An antibody Fv against the Veg protein

A protein surface built largely from β-strands poses a double problem of recognition. Its exposed backbone groups need hydrogen-bond partners in the right geometry, while its side chains, a mixture of aromatic, aliphatic and polar groups, need a complementary shape. The Veg protein of Bacillota presents such a surface, and the binder here is an antibody Fv. All structures and effects on binding are computed, so they are plausible estimates and not measurements.

Target sequence: MPDYNAIGEIKDSLEQCVGKKIKLKANGGRKKVIEKEGILENTYPSLFIIRVDESSFSQRFTFNYADVLTKTVELTLIDDKQWNLAAK

Starting design: VH: EVQLVESGGGVVQPGRSLRLSCAASGFDFKLFTMHWVRQAPGKGLEWVAVIFFGDEIKYYADSVKGRFTISRDNSKSTLYLQMNNLRAEDTAVYYCARDPDVNPGGAIQITYEFEYWGQGTLVTVSS VL: QSVLTQPPSVSAAPGQKVTISCSGSSSKFGGSGFSWYQQLPGTAPKLLIYDNSERPSGIPDRFSGSKSGTSATLGITGLQTGDEADYYCGTLDSSGLYMVFGGGTKLTVL

This is the structural model for those sequences.
């Protein structure tokens, strides 16, 4: 059973990252593995959403906070400065 | 075995309310995103609403927004549709449907690809 | 009018093949992929194809799907009398939050 403190800490950390670019790696269901870059769109009491914008549509991936603790989904914050370097 | 059983349909007058239920079994209900889809007699399918796993995120078709409320009771493995201010165009068979199996241990992409459906419950709105 | 256009009906003899088209009215639809549903008379719909061309477990390979641009096609080969049903395509809008279905195609097996 996950420690409630550990889940709360993950939730607090993700709340601070709402709106930021995130790389996710997870099993996509139906035996797919996904690696995607998206935006942490929002956090909710029991789940969070990552929005992945494609050229003509948006996908949404939802996870509970325990999925991060168990590494069922792996999240990496993407540094915005890397994107700004391409503009020079 | 996955089973979805709708109930609560009936004949009602316009402006009245009904609450539909969908009893789920054979899977861990709380981990799945659930949908309502309706079909007017002799017509095609119309998606009505979604509730994400948990119970916090809901979206509705424009045709029902403001009048219908999707909800769930995970302790009873039951999905609900509260239908207020019913109109004649709400006459339909209402199906509950399950989003794909993406839990646990898999990504939870909500894809609206309905592998499991109930047999439906008929709502008739007539004056 | 449905935003996904399907022919109202198609027909073919047992053993033949048939295709059913599904055309999006704009580029706002179909980017997420198309699904196909079979509805036998008096029954709930059944998923035949997801993600344009994938078959759920238990769906025979004589059912096939494909996508080109904003359009999708369901193919059925080796037609059987039990295939007589209504067929619906479905997809999400560009936001990824709202589902739309085609108007449906009645398949008659002569």
């Amino acid at each position: 059973m996950p420690d409630y403190n550990a889940i709360g800490e993950i939730k607090d950390s993700l709340e601070q990252c709402v709106g930021k670019k995130i790389k996710l790696k997870a099993n996509g269901g139906r035996k797919k593995v996904i690696e995607k870059e998206g935006i942490l769109e929002n956090t909710y009491p029991s789940l969070f959403i990552i929005r992945v914008d494609e050229s003509s549509f948006s996908q949404r991936f939802t996870f509970n906070y325990a999925d991060v603790l168990t590494k069922t989904v792996e999240l990496t914050l993407i540094d915005d400065k890397q994107w700004n370097l391409a503009a020079k | 075995e996955v089973q979805l059983v709708e109930s609560g349909g009936g004949v009602v007058q316009p402006g009245r309310s009904l609450r539909l239920s969908c009893a789920a079994s054979g899977f861990d209900f709380k981990l799945f995103t659930m949908h309502w889809v309706r079909q007017a007699p002799g017509k095609g399918l119309e998606w009505v609403a979604v509730i994400f796993f948990g119970d916090e995120i809901k979206y509705y078709a424009d045709s029902v927004k403001g009048r219908f409320t999707i909800s769930r009771d995970n302790s009873k493995s039951t999905l609900y549709l509260q239908m207020n201010n019913l109109r004649a165009e709400d006459t339909a068979v209402y199906y509950c449907a399950r989003d794909p199996d993406v839990n646990p241990g898999g990504a939870i992409q909500i894809t609206y690809e309905f592998e499991y459906w109930g047999q439906g419950t008929l709502v008739t709105v007539s004056s | 009018q449905s935003v996904l256009t399907q022919p109202p009906s198609v027909s073919a003899a047992p053993g033949q093949k048939v295709t059913i088209s599904c055309s999006g009215s704009s580029s706002k639809f179909g980017g997420s992929g198309f699904s196909w549903y079979q509805q036998l008379p008096g029954t709930a719909p059944k998923l035949l194809i997801y993600d344009n061309s994938e078959r759920p477990s238990g769906i025979p390979d004589r059912f096939s799907g494909s996508k080109s641009g904003t359009s999708a096609t369901l193919g059925i080969t080796g037609l059987q009398t039990g295939d007589e049903a209504d067929y619906y395509c479905g997809t999400l809008d560009s936001s990824g939050l709202y589902m739309v279905f085609g108007g449906g195609t009645k398949l008659t097996v002569l």

Numbering runs sequentially along each chain, without following an antibody scheme. Binder residues are labelled heavy or light, and all others belong to the target.

At the start, heavy F52, F53, E56 and I57 of CDR-H2 cover a patch that includes target Y44, L47, I49 and T62. In CDR-H3, heavy A107 and I108 form backbone hydrogen bonds with target N27 and T62, respectively. Light S94 pairs similarly with target S58, and light L97 rests against target R60.

The heavy Q109L variant is predicted to bind the target about as well as the start. The glutamine in CDR-H3 lies against target F61, and leucine keeps that contact while also reaching Q59. A polar amide and a hydrocarbon of similar size apparently serve equally here. The starting design remains the current lead.

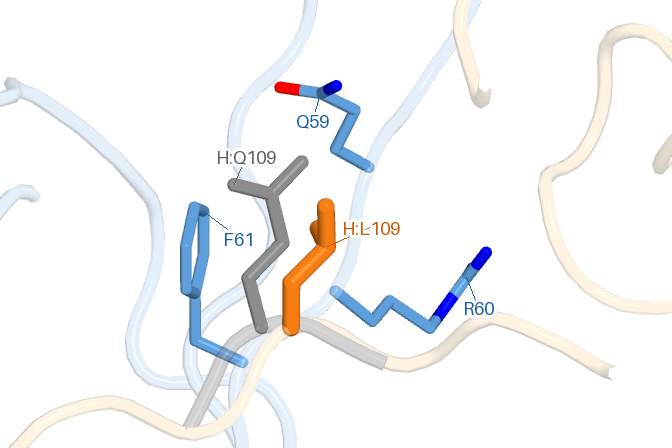
Heavy Q109L beside target Q59, R60 and F61, with the old side chain in gray, the new one in orange and target residues in blue. Here and below, any dashes link polar atoms that lie close in one sampled model; the text counts only contacts that most of the models share.

With heavy E56D and I57V, the binder is expected to hold the target more firmly. Each mutation shortens a CDR-H2 side chain by one carbon. Aspartate still meets target Y44 and P45 and bonds to the S46 backbone, but gives up glutamate's other contacts with S46. Valine keeps target Y44 and releases L47 and I49. Contacts are only lost, so they do not explain the gain, although shorter side chains may let the loop settle more comfortably. This variant becomes the current lead.

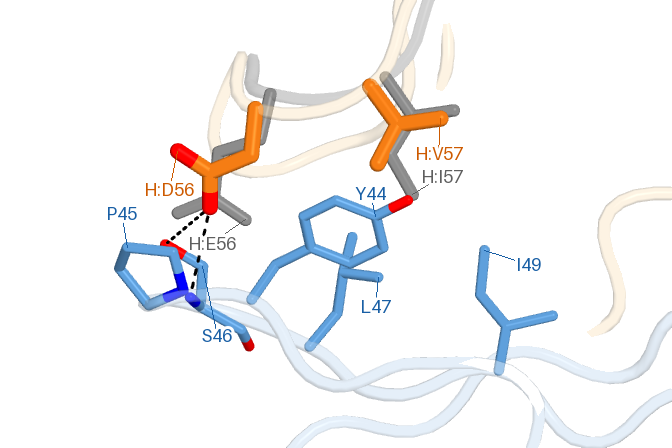
Heavy E56D and I57V with target Y44, P45, S46, L47 and I49.

Predicted binding after heavy G106P and light S27M, G31S and S94R is far weaker. The first three positions only graze the target in the current lead, whereas light S94 in CDR-L3 lies against target F57 and pairs with S58. The variant has no reliable modelled placement, so its contacts cannot be read. Replacing two flexible glycines or inserting a bulky arginine could be responsible. The mutations are dropped.

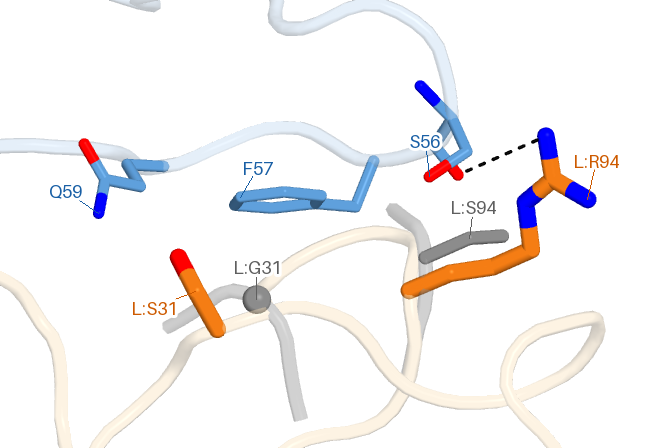
Light S94R and G31S near target S56, F57 and Q59.

The variant with heavy F53Y and G106P and light K28R and S94T is predicted to bind worse. Tyrosine keeps phenylalanine's contacts with target L47 and T62 but loses N64. Proline presses against target N27 and T72, threonine preserves serine's interactions, and arginine in CDR-L1 loses a faint contact with target S56. The added hydroxyl or a stiffer CDR-H3 may carry a cost, but no single cause is isolated. The current lead stands.

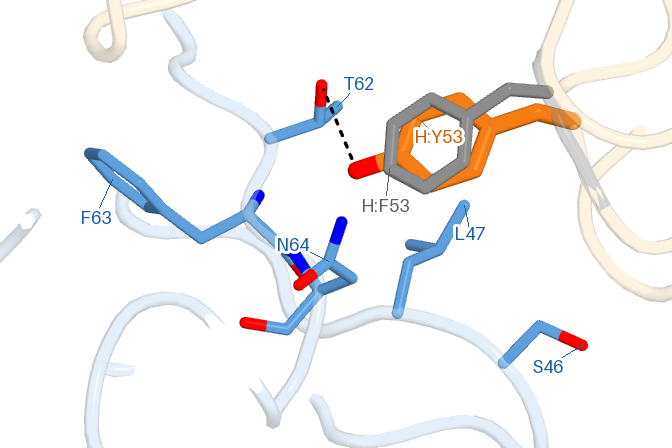
Heavy F53Y among target S46, L47, T62, F63 and N64.

With heavy A107M and I108Q and light L97P, the modelled binder holds the target less firmly. Alanine touches target F63, while methionine also reaches L24, I34, K36 and F61, at the expense of the backbone bond to N27. Glutamine retains the pairing with target T62, and proline still meets R60. The binder shifts, however, and heavy F52 and F53 lose target I49 and T62, respectively. Proline may distort CDR-L3, though its effect cannot be separated from the others. None is kept.

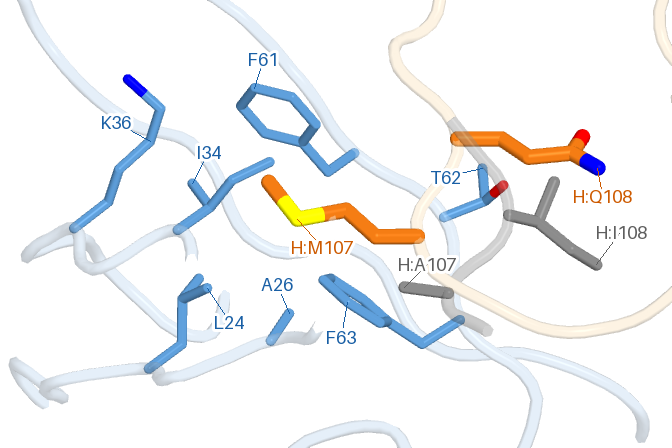
Heavy A107M and I108Q with target L24, I34, K36, F61, T62 and F63.

Computed binding after heavy N103K and I108Q is weaker. Neither asparagine nor lysine at heavy 103 engages the target steadily. Glutamine keeps the backbone pairing with target T62 and adds another hydrogen bond to it. These contacts offer little explanation, and the new positive charge might instead disturb the conformation of CDR-H3. The current lead is unchanged.

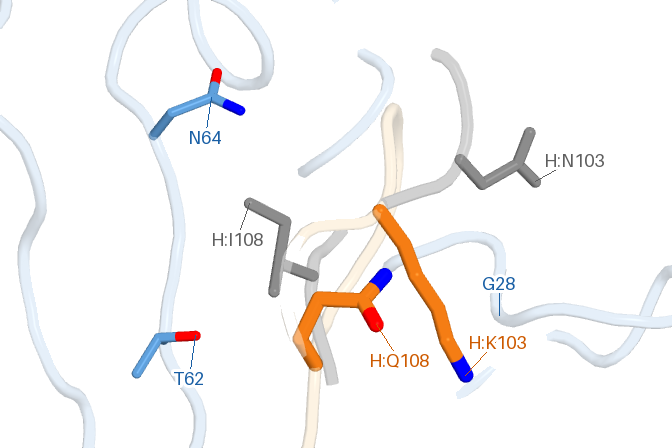
Heavy I108Q and N103K with target G28, T62 and N64.

The variant combining heavy A107L with light G31D, S94R and L97P is expected to bind far worse. The original residues touch target N27, F63, F57, S58 and R60, so much of the interface is altered at once. No dependable arrangement of the complex emerges. Light S94R and L97P have each appeared in a weaker variant already, which casts suspicion on CDR-L3 without settling the matter. The set is discarded.

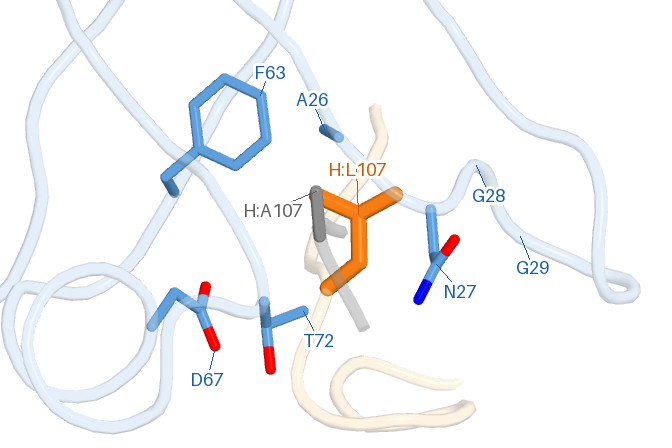
Heavy A107L near target A26, N27, F63, D67 and T72.

With heavy V57F and I108K and light S94G and L97F, the binder is predicted to hold the target less firmly. Heavy F57 meets target Y44 as valine does, lysine preserves the backbone pairing with T62, and light F97 adds target I49 to its contact with R60. Light G94, however, loses both the packing against target F57 and the backbone bond to S58. Glycine's flexibility plausibly loosens this anchor. The current lead stays.

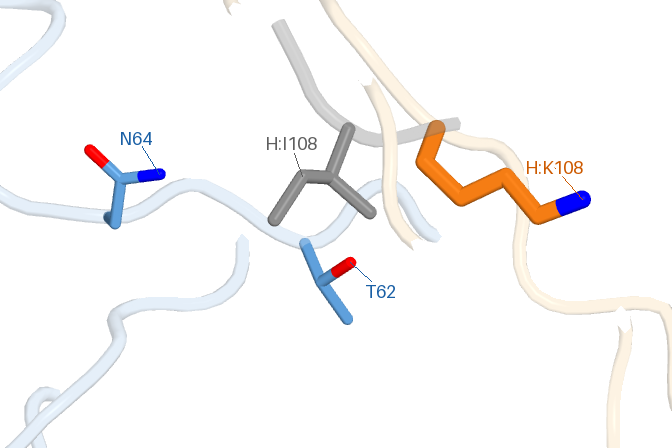
Heavy I108K beside target T62 and N64.

Modelled binding after heavy D28T, I108Q and Q109L is stronger. Heavy 28, in CDR-H1, makes no lasting contact in either form. Glutamine maintains the pairing with target T62, and leucine covers Q59 as well as F61. Elsewhere, the backbone of heavy G106 gains a bond to target D67 and heavy V57 reaches target L47, while some other packing is lost. Since heavy Q109L alone is neutral in the starting design, the gain may come from its companions or from the combination. All three enter the current lead.

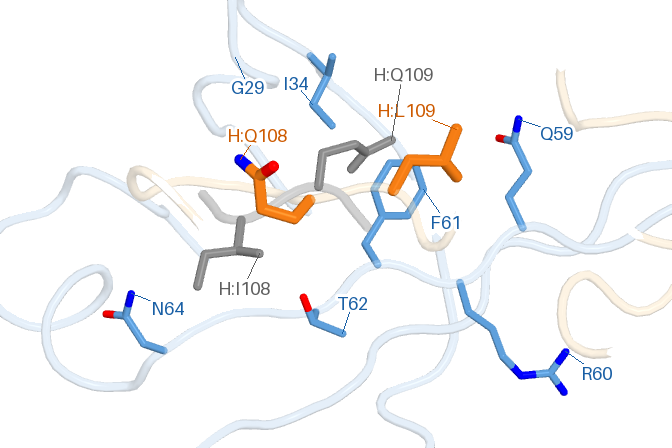
Heavy I108Q and Q109L with target Q59, R60, F61, T62 and N64.

The variant with heavy V57I and light Y50G is computed to bind about equally well. Isoleucine touches target Y44 and L47 just as valine does, and removing the framework tyrosine costs only a glancing contact with target R30. Unless their effects cancel, neither the extra carbon nor the ring matters much here. The current lead is retained.

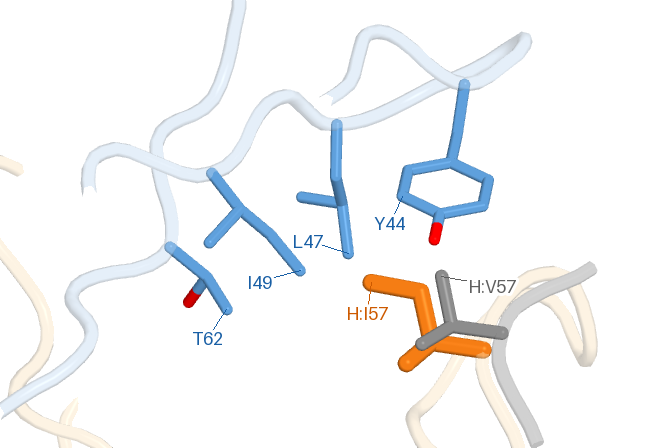
Heavy V57I with target Y44, L47, I49 and T62.

With heavy D101N, G105P and A107M and light G30L, the binder is predicted to grip the target more firmly. Methionine trades alanine's backbone bond to target N27 for a broad contact that extends beyond F61 and F63 to L24, A26, I34 and K36. Its flexible, nonpolar chain suits this largely hydrophobic patch. In CDR-L1, leucine covers target F57, which glycine only brushes. Heavy 101 still has no steady contact and heavy 105 stays peripheral, while heavy N103 and light S27 gain hydrogen bonds to target N64 and S56, respectively. Added nonpolar burial is a reasonable explanation, but heavy A107M also occurs in a weaker variant and cannot take sole credit. All four mutations are carried forward.

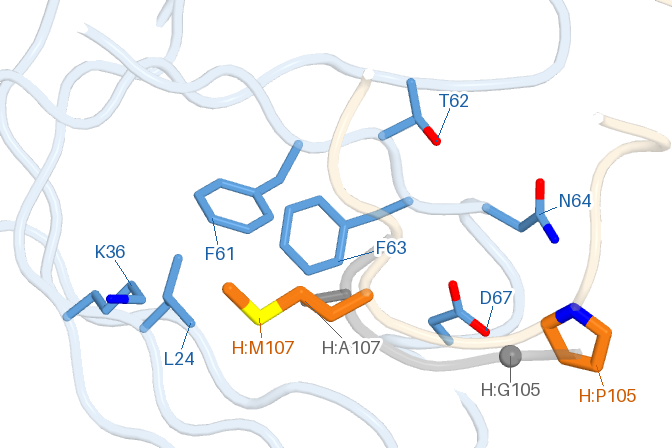
Heavy A107M and G105P with target L24, K36, F61, F63, N64 and D67.

Binding after heavy G106N and light L30M and S94A is expected to be far weaker. Asparagine keeps the backbone bond to target D67 and adds packing there, methionine still covers target F57, and alanine preserves serine's contacts. The visible loss is the bond from heavy N103 to target N64, which seems too little for so large an effect. Heavy 106 may need a backbone shape that glycine adopts most easily. The variant is set aside.

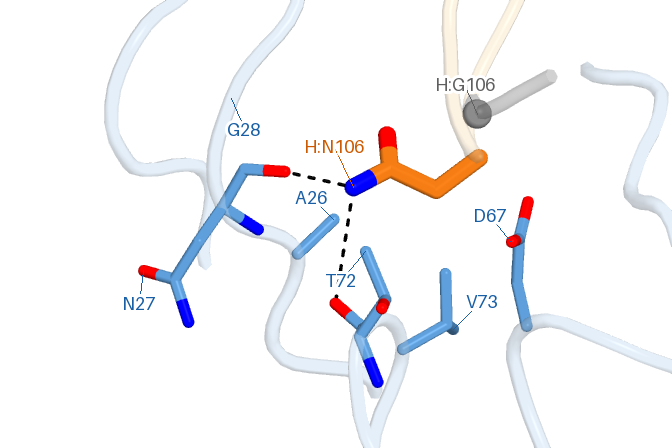
Heavy G106N near target N27, D67 and T72.

The light K28S variant is predicted to bind about as well as the current lead. Lysine and serine both skim target S56 and F57, suggesting that length and charge count for little at this edge of CDR-L1. The mutation is not adopted.

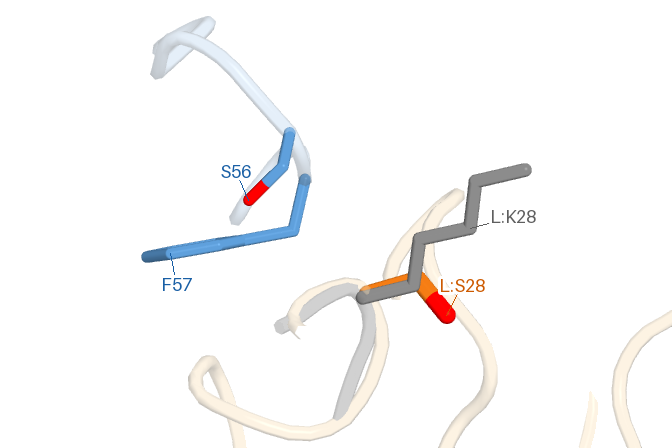
Light K28S beside target S56 and F57.

With light L97Q, the modelled binder holds the target far less firmly. Leucine lies against target R60, whereas glutamine finds no stable partner. Arginine has a hydrocarbon stem beneath its charged tip, and leucine may shield that stem where an amide would prefer water. This single mutation isolates the importance of the position, and leucine is kept.

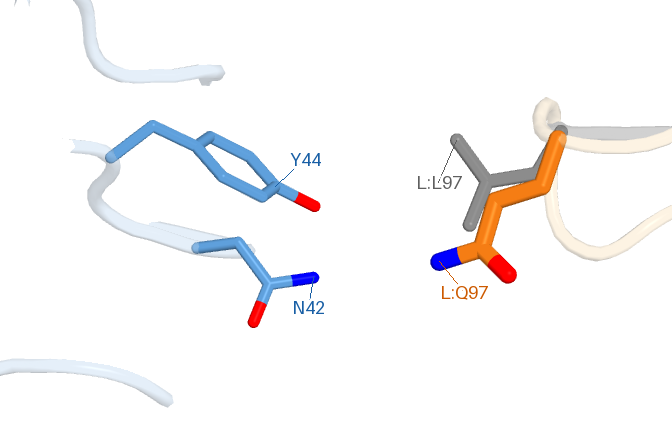
Light L97Q, with the old binder superimposed on the new pose and target N42 and Y44 drawn.

Predicted binding after heavy P104K is stronger. Proline scarcely reaches target N64, while lysine makes a backbone hydrogen bond with it. Replacing proline frees the main chain and restores its NH group, so the benefit may owe more to the CDR-H3 backbone than to the charge. The mutation is kept.

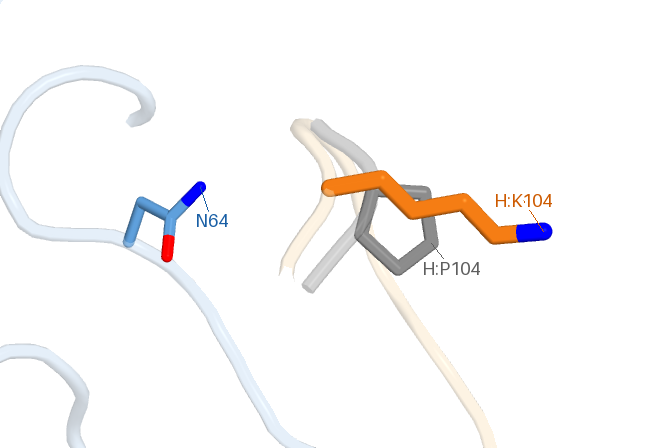
Heavy P104K beside target N64.

The heavy P104K variant is the best overall, with a confidently modelled interface and far stronger predicted binding than the start. It carries heavy D28T, E56D, I57V, D101N, P104K, G105P, A107M, I108Q and Q109L, together with light G30L.

Final design: VH: EVQLVESGGGVVQPGRSLRLSCAASGFTFKLFTMHWVRQAPGKGLEWVAVIFFGDDVKYYADSVKGRFTISRDNSKSTLYLQMNNLRAEDTAVYYCARDPNVNKPGMQLITYEFEYWGQGTLVTVSS VL: QSVLTQPPSVSAAPGQKVTISCSGSSSKFLGSGFSWYQQLPGTAPKLLIYDNSERPSGIPDRFSGSKSGTSATLGITGLQTGDEADYYCGTLDSSGLYMVFGGGTKLTVL

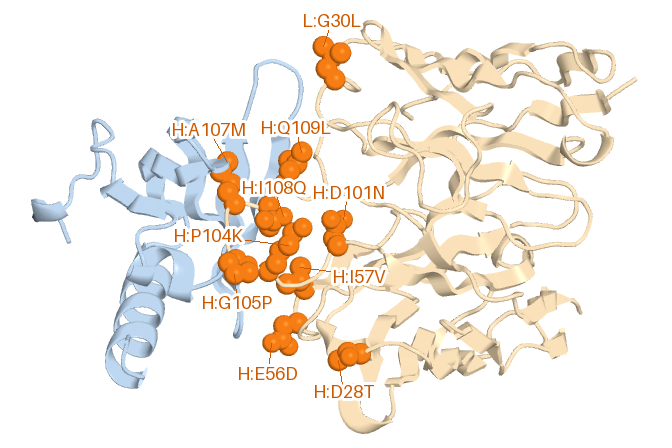
The final complex, with the target in pale blue, the binder in pale orange and side chains that differ from the start as orange spheres.

The predictions favor a binder that combines backbone hydrogen bonding with nonpolar cover. Heavy 108 and 110 pair with the backbone of target T62 and R60, light S94 pairs with S58, and heavy K104 and G106 bond to N64 and D67. Around these anchors, the favored combination places a long, flexible hydrophobe at heavy 107, an aromatic ring at heavy 53 against target L47, compact residues at heavy 56 and 57, and leucines at heavy 109 and light 30 against target F61 and F57. The clearest single-position preferences are leucine over glutamine at light 97 and lysine over proline at heavy 104. The predictions also discourage replacing heavy G106 or light S94, since every variant that does so fares worse, although always in company with other mutations.